Interviewer: The target is a Roadblock/LAMTOR2 domain-containing protein. Its site combines hydrophobic strand residues with neighboring helices and loops that carry acidic side chains.

Target sequence: MDEVLKEILRLEHSKGALVVGRDGLVISSVGMVDLDIDTVGALASSTLGTTEVLGEEAKLGKLDQIILQYKDGIALVQIISDEWILFLMGDRSMNIGMARYVIRKVAPKIVESLTKSF

Starting minibinder: MSEKLRRLQAITRALIERSRAVQKALPEEEQENFTDVFIKLNKINKMLREIAATGDPELADEVVEKLKIAAREAAGLGVETSDILAELEELS

Folding the sequences together gives this model.
């Protein structure tokens, strides 16, 4: 799990990643220095839930990912399975296209790792 | 069942909170040792939601045993769990 998450941080300009459950519980993190990962995870989960409702009300179908551009950075909230969310953040120079490609490549490995516990 | 579910939910929250507190106090390279504990607790939370919906007493018994496993693993990482394990034995 943590090795797969470290692979994501090889992406240039990436700064941190979380794997978090729909209930907001963070199970794995890398690179989240000086951040309250519990708060970030809970907010990512809440944001995803609200954004899903928006898609339903607008008749856009199921939410796949959220891309957030801020003054000093970029964050992606990616649904990787019914229960699991991947949160990735980086500075303004992080290439969104490459980030999405890396996420698509590693998401199956994350899900596989999560299904092997219990 | 309603009382048992409430107690299992409280135990799960306590184990999550204590595990995170211990994890944060450890050197960074040791913090990843908690990943499996949190995976187990996430799965237990999912089971607790199912119990809330169905009232299934066999699923509640399964949660008791899974919480013992998670608590023992957390104890091996330095988490205080003696009160939790005692309560889980009472619920067995």
């Amino acid at each position: 799990m943590d090795e797969v998450l470290k692979e994501i941080l090889r992406l240039e300009h990436s700064k941190g990643a979380l794997v978090v459950g729909r209930d907001g519980l963070v199970i794995s993190s890398v690179g989240m220095v000086d951040l309250d990962i519990d708060t970030v995870g809970a907010l990512a989960s809440s944001t995803l839930g609200t954004t899903e409702v928006l898609g339903e009300e607008a008749k856009l179908g199921k939410l796949d990912q959220i891309i957030l551009q801020y003054k000093d950075g970029i964050a992606l909230v990616q649904i990787i399975s019914d229960e699991w969310i991947l949160f990735l953040m980086g500075d303004r120079s992080m290439n969104i296209g490459m980030a999405r490609y890396v996420i698509r490549k590693v998401a199956p490995k994350i899900v596989e790792s999560l299904t092997k516990s219990f | 069942m309603s009382e048992k579910l409430r107690r299992l939910q409280a135990i799960t929250r306590a184990l999550i909170e204590r595990s995170r507190a211990v994890q944060k106090a450890l050197p960074e390279e040791e913090q990843e040792n908690f990943t499996d504990v949190f995976i187990k607790l996430n799965k237990i939370n999912k089971m607790l939601r199912e119990i809330a919906a169905t009232g299934d007493p066999e699923l509640a018994d399964e949660v008791v045993e899974k919480l013992k496993i998670a608590a023992r693993e957390a104890a091996g990482l330095g988490v205080e769990t003696s009160d939790i394990l005692a309560e889980l034995e009472e619920l067995s």

How should we read the outcomes?

Designer: All structures and binding effects here are computed, and only experiments could confirm them. Each design edits the reference, meaning the best binder so far, and is compared with it.

Interviewer: What does arginine 20 to phenylalanine do, in helix 1?

Designer: Arg20 hydrogen-bonds to the target's Val26 backbone and forms a salt bridge with its Asp38. Predicted affinity falls sharply. No reliable binding arrangement emerges, probably because phenylalanine can supply neither polar interaction.

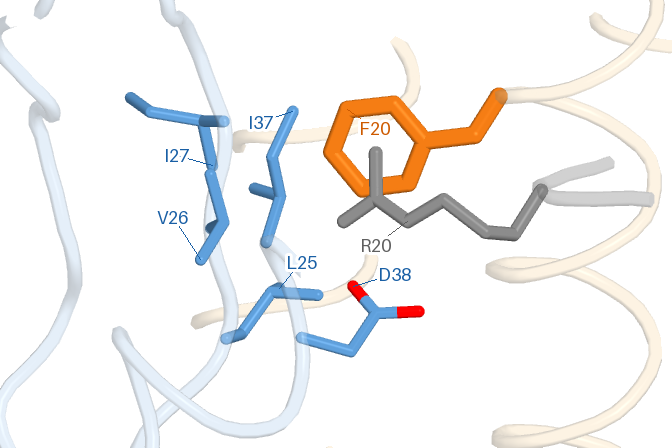
Arginine 20 to phenylalanine near target Val26 and Asp38, with the old side chain gray, the new orange and target residues blue. These views use one predicted model apiece and draw its polar contacts as dashes; the description keeps to bonds found in a majority of the models.

Interviewer: And phenylalanine 38 to leucine, in helix 2?

Designer: Phe38 rests against target Ile27. The edit is computed to be unfavorable. The binder's placement becomes uncertain; leucine may fill this hydrophobic space less well.

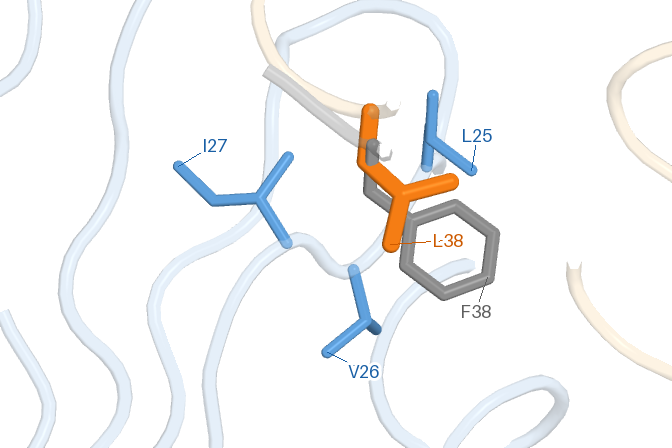
Phenylalanine 38 to leucine near target Leu25 and Ile27.

Interviewer: What about arginine 20 to alanine, glutamate 32 to tyrosine and phenylalanine 38 to tyrosine together?

Designer: Arg20 and Phe38 make the contacts just described, while Glu32 pairs with target Lys6 beside target Asp2. This design is inferior by the score, with no dependable docking. Losing arginine's bonds may contribute, but the edits cannot be separated.

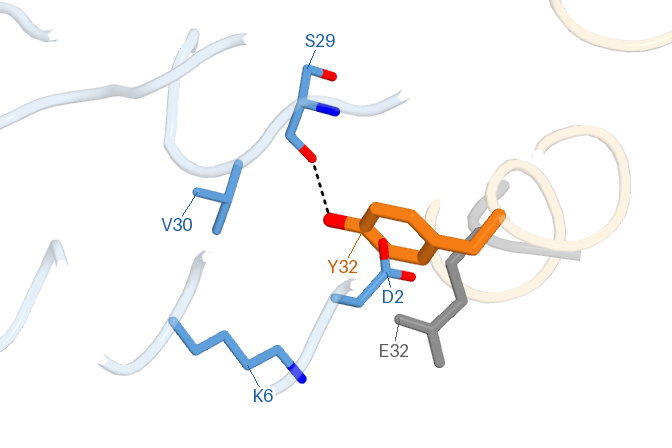
Glutamate 32 to tyrosine near target Asp2 and Lys6.

Interviewer: Lysine 43 to serine, isoleucine 44 to threonine and asparagine 45 to proline?

Designer: Lys43 bonds to the target backbone at Leu114 and Ser117, Ile44 grazes target Phe118, and Asn45 bonds to target Asp23. Predicted affinity falls steeply, and no clear complex emerges. Lost hydrogen bonds could matter, as could proline distorting helix 2.

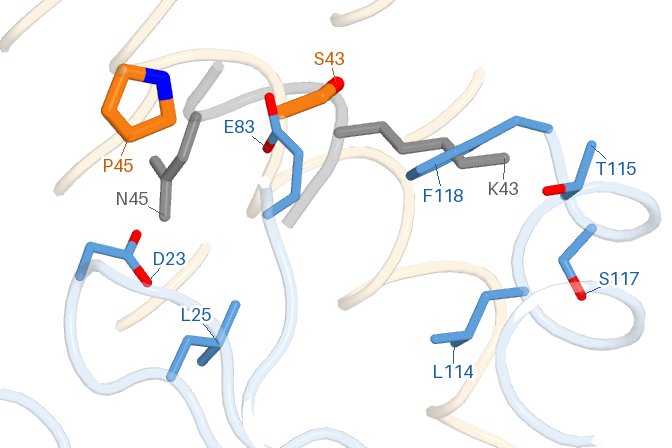
Lysine 43 to serine and asparagine 45 to proline near target Asp23, Leu114 and Ser117.

Interviewer: How does leucine 41 to isoleucine fare?

Designer: Leu41, in helix 2, just brushes target Leu25. Predicted affinity holds steady. Isoleucine makes fuller contact there, apparently to little effect, so the starting binder remains the reference.

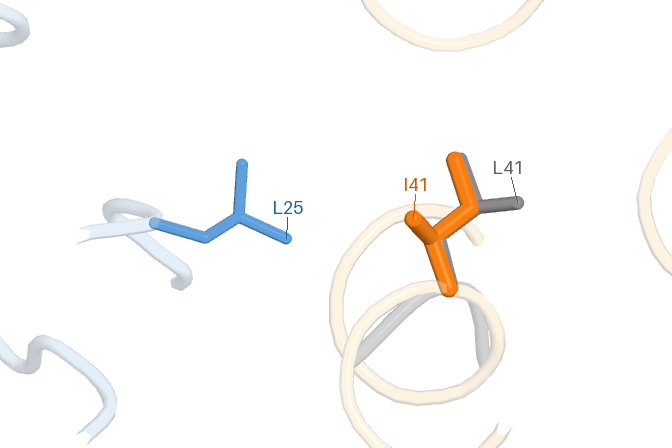
Leucine 41 to isoleucine near target Leu25.

Interviewer: And asparagine 42 to serine?

Designer: Asn42 hydrogen-bonds to the target's Glu83 and lies against its Trp84. Predicted affinity rises sharply, making this the reference. Serine keeps the Trp84 contact and bonds to target Asp23. Binder Phe38 gains target Leu25, while binder Arg49 loses its bridge to Asp23. A small hydroxyl side chain may let helix 2 seat better.

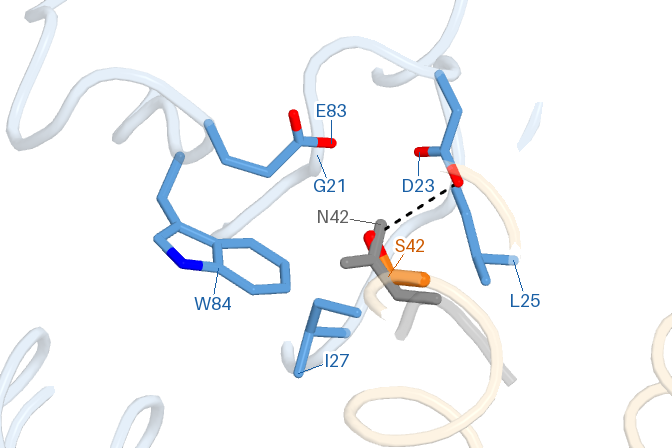
Asparagine 42 to serine near target Asp23, Glu83 and Trp84.

Interviewer: What happens with glutamate 32 to arginine?

Designer: Glu32, early in helix 2, sits near the similarly charged target Asp2. The edit is computed to be neutral. Arginine pairs with Asp2 but approaches the positive target Lys6, and binder Thr35 loses its Asp2 bond, so the effects may cancel.

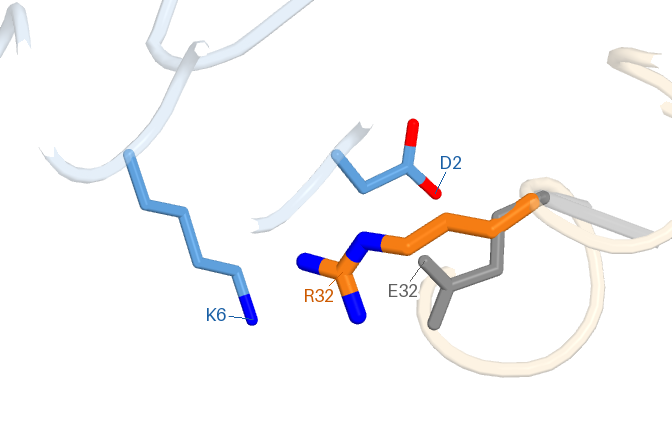
Glutamate 32 to arginine near target Asp2 and Lys6.

Interviewer: Arginine 49 to asparagine?

Designer: Arg49, farther along helix 2, forms a salt bridge with target Glu83. The design is comparable by the score. Asparagine makes no lasting contact, suggesting that the bridge is dispensable.

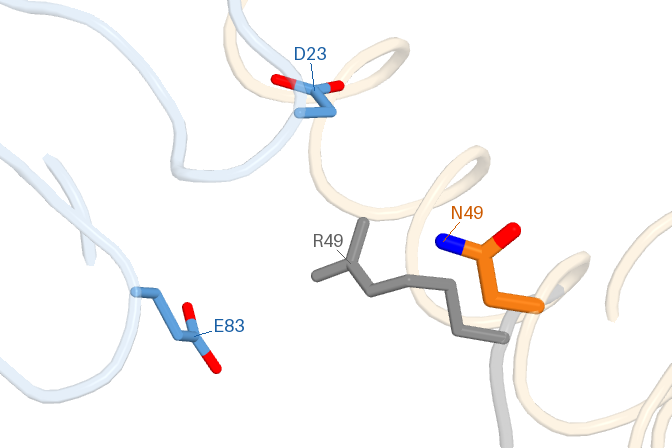
Arginine 49 to asparagine near target Asp23 and Glu83.

Interviewer: What about lysine 66 to phenylalanine, in helix 3?

Designer: Lys66 lies against target Phe118. Predicted affinity falls. The new ring touches Phe118, but binder Ile44 and Ile69 no longer do, and binder Lys43 loses its bond to target Ser117. The rigid ring may displace this end of the target.

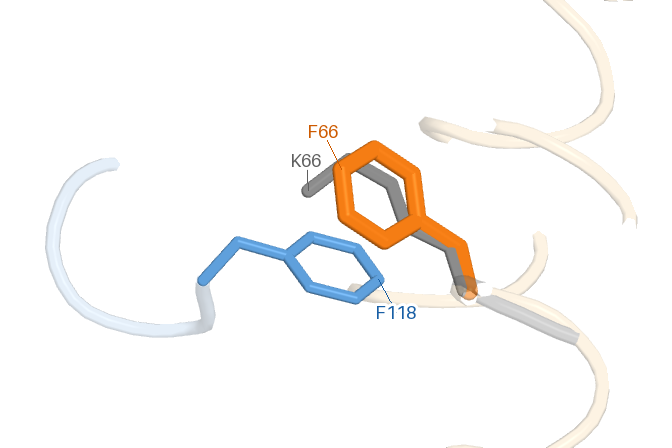
Lysine 66 to phenylalanine near target Phe118.

Interviewer: And leucine 85 to glutamate, in helix 4?

Designer: Leu85 has no persistent target contact. Predicted affinity is essentially unchanged. Glutamate has none either, consistent with a position outside the interface.

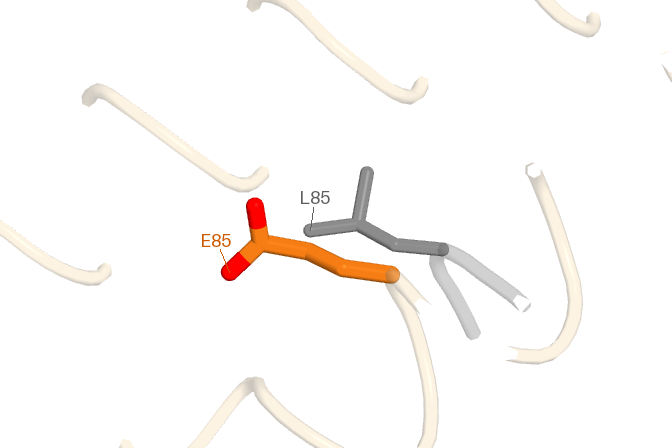
Leucine 85 to glutamate, with no target residue close enough to draw.

Interviewer: Lysine 40 to methionine, lysine 46 to glutamate and isoleucine 69 to alanine?

Designer: Lys40 bonds to target Ser117 and, like Ile69, touches target Phe118; Lys46 skims target Glu83. The combination is computed to be unfavorable. Methionine keeps only Phe118, alanine loses contact, and glutamate approaches Glu83. Binder Lys43 and Arg49 also lose their bonds to Ser117 and Glu83, respectively. Repulsion and lost contacts could both contribute.

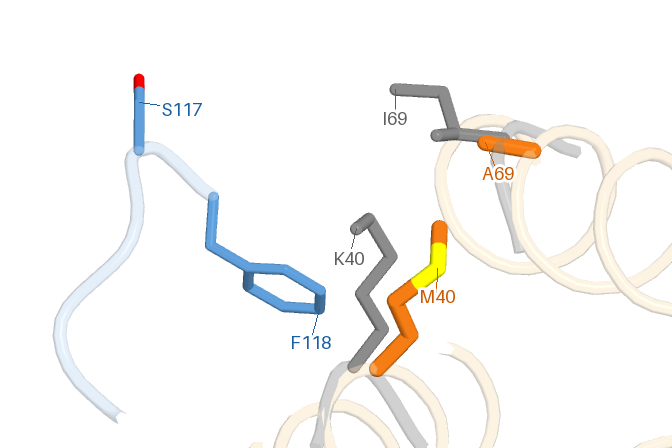
Lysine 40 to methionine and isoleucine 69 to alanine near target Ser117 and Phe118.

Interviewer: What does serine 42 to threonine do?

Designer: Ser42 engages target Asp23 and Trp84. The designs are about level by the score, so serine stays. Threonine preserves both interactions and adds contact with target Glu83, suggesting that either small hydroxyl residue fits.

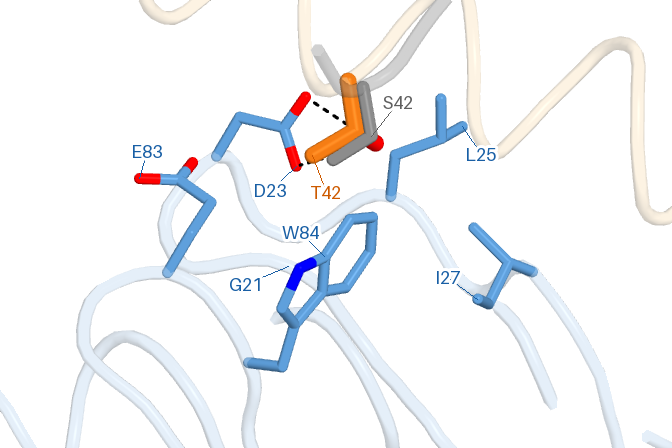
Serine 42 to threonine near target Asp23, Glu83 and Trp84.

Interviewer: Aspartate 36 to serine, phenylalanine 38 to valine and serine 42 to leucine?

Designer: Asp36 grazes target Ser117, Phe38 covers target Leu25 and Ile27, and Ser42 bonds to target Asp23. This design is far inferior by the score and lacks a trustworthy placement. Valine may leave a gap, while leucine adds bulk without a hydroxyl, though neither effect is isolated.

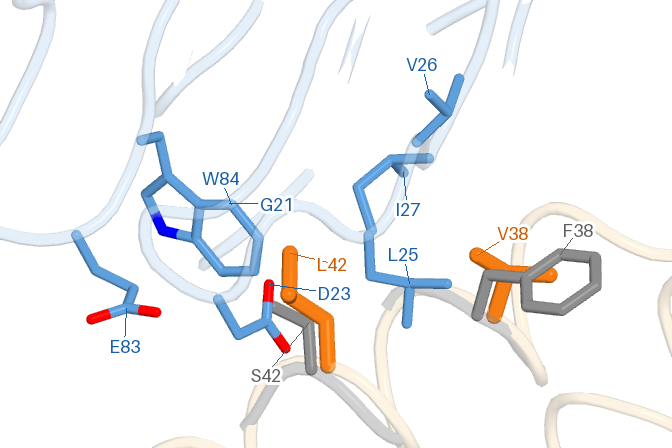
Serine 42 to leucine and phenylalanine 38 to valine, overlaid on the reference's pose near target Asp23, Ile27 and Trp84.

Interviewer: How about lysine 24 to arginine, in helix 1?

Designer: Lys24 forms a salt bridge with target Asp38. The edit is computed to be favorable and joins the reference. Arginine keeps the bridge and also touches target Ile37, probably through its longer reach and broad, flat tip.

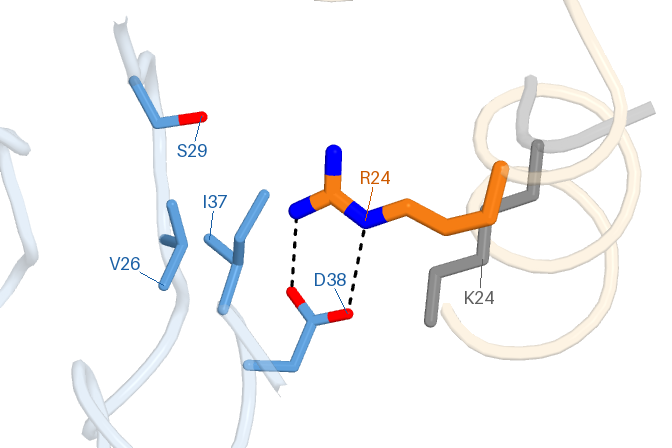
Lysine 24 to arginine near target Ile37 and Asp38.

Interviewer: And serine 42 to glutamate?

Designer: Ser42 still bonds to target Asp23 beside target Trp84. Predicted affinity falls. Glutamate reaches the target's Gly21, Leu25 and Arg22 backbone, but brings negative charge near Asp23, and binder Arg24 loses target Ile37. Repulsion and bulk plausibly outweigh the added contacts.

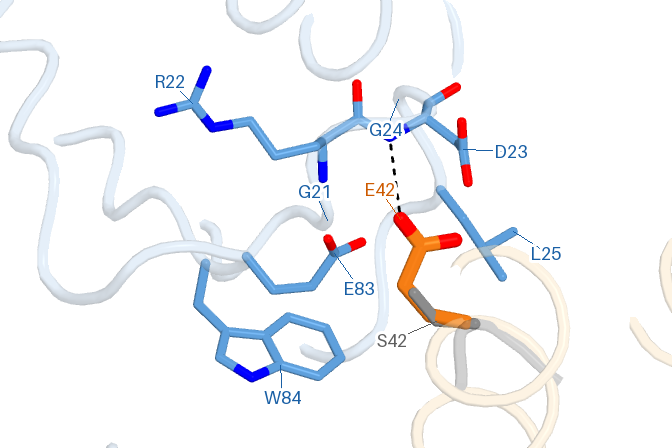
Serine 42 to glutamate near target Arg22, Asp23 and Trp84.

Interviewer: Phenylalanine 38 to tryptophan, isoleucine 39 to glutamine and asparagine 45 to arginine?

Designer: Phe38 covers target Leu25 and Ile27; Ile39 meets target Met1, Ile27, Leu114 and Ser117; Asn45 bonds to target Asp23. The set is computed to be strongly unfavorable. Tryptophan keeps both contacts and arginine pairs with Asp23, but glutamine retains only Leu114. Binder Ile16 loses target Leu25, and binder Ser42 loses its Asp23 bond. Crowding or polarity in a hydrophobic patch could be responsible.

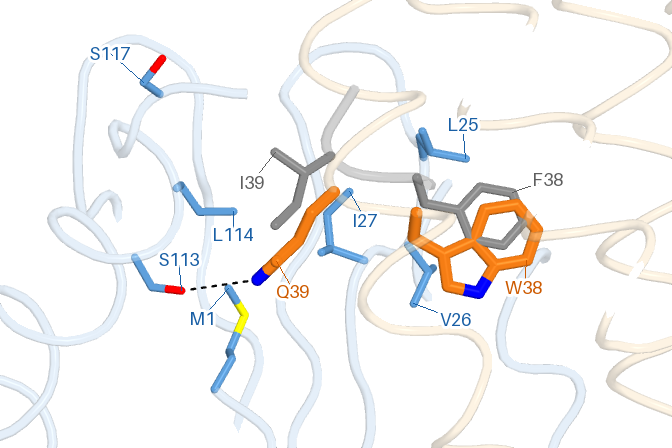
Isoleucine 39 to glutamine and phenylalanine 38 to tryptophan near target Leu25, Ile27 and Leu114.

Interviewer: What about arginine 24 to leucine?

Designer: Arg24 engages target Ile37 and Asp38. Predicted affinity falls a long way. Leucine holds neither, suggesting that this position needs the length and positive charge that lysine and arginine share.

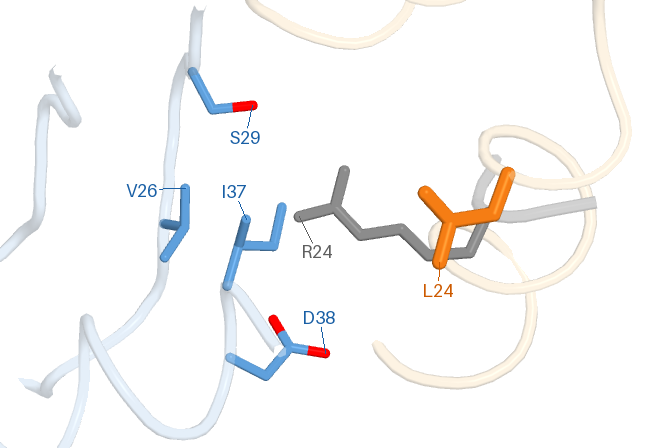
Arginine 24 to leucine near target Ile37 and Asp38.

Interviewer: Glutamate 29 to lysine?

Designer: Glu29, in helix 2, makes no sustained target contact. Predicted affinity hardly moves. Lysine finds no partner either, so the charge is probably too remote to matter.

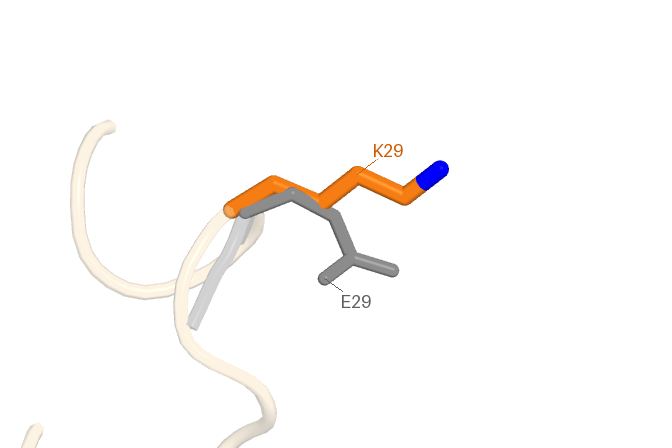
Glutamate 29 to lysine, with no target residue close enough to draw.

Interviewer: And leucine 41 to tyrosine, alanine 53 to valine and glutamate 73 to glutamine?

Designer: Leu41 brushes target Leu25, while Ala53 in helix 2 and Glu73 in helix 3 have no stable target partners. The design is superior by the score and becomes the reference. The new residues engage the target no more than the old, although binder Lys46 now rests against target Glu83. The contacts do not clearly explain the gain, and no single edit can take credit.

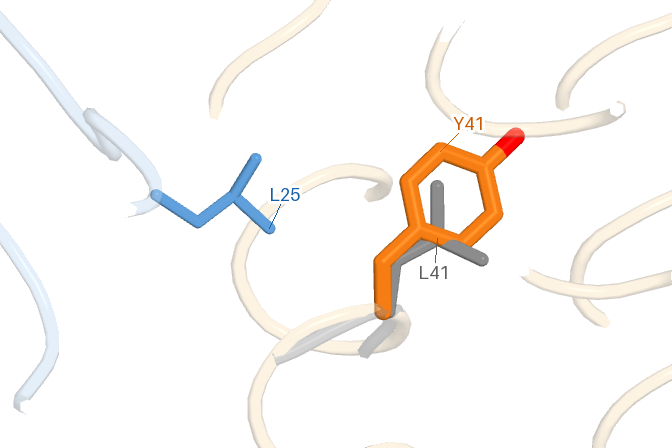
Leucine 41 to tyrosine near target Leu25.

Interviewer: Which design is best overall?

Designer: That one, with predicted affinity far above the start and a confidently modelled interface. It carries lysine 24 to arginine, leucine 41 to tyrosine, asparagine 42 to serine, alanine 53 to valine and glutamate 73 to glutamine.

Final sequence: MSEKLRRLQAITRALIERSRAVQRALPEEEQENFTDVFIKYSKINKMLREIAVTGDPELADEVVEKLKIAARQAAGLGVETSDILAELEELS

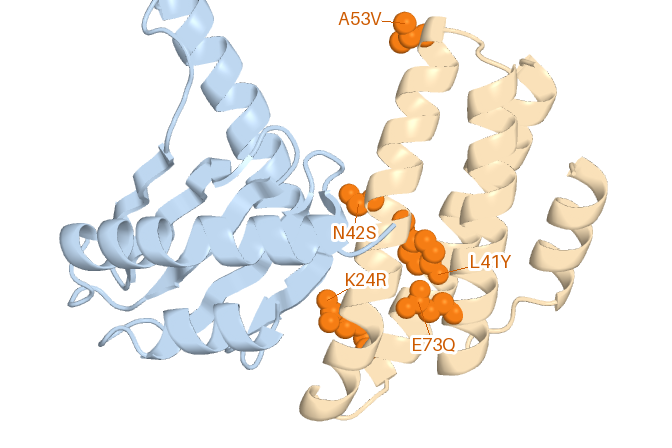
The final complex, with the target pale blue, the binder pale orange and side chains that differ from the start as orange spheres.

Interviewer: So what does this target want from a binder?

Designer: The predictions favor arginines at binder positions 20 and 24, facing target Asp38, and serine or threonine at 42, bonding to target Asp23. They favor keeping binder Phe38 over target Leu25 and Ile27, and binder Lys66 beside target Phe118. Combined edits suggest, less directly, keeping the binder's hydrophobic Ile39 and Ile69 and its hydrogen-bonding Lys40, Lys43 and Asn45.

They disfavor hydrophobic replacements for those arginines, acidic side chains near target Asp23 and perhaps Glu83, and probably proline within helix 2. An added contact is not enough to raise predicted affinity, particularly when its neighbors lose theirs.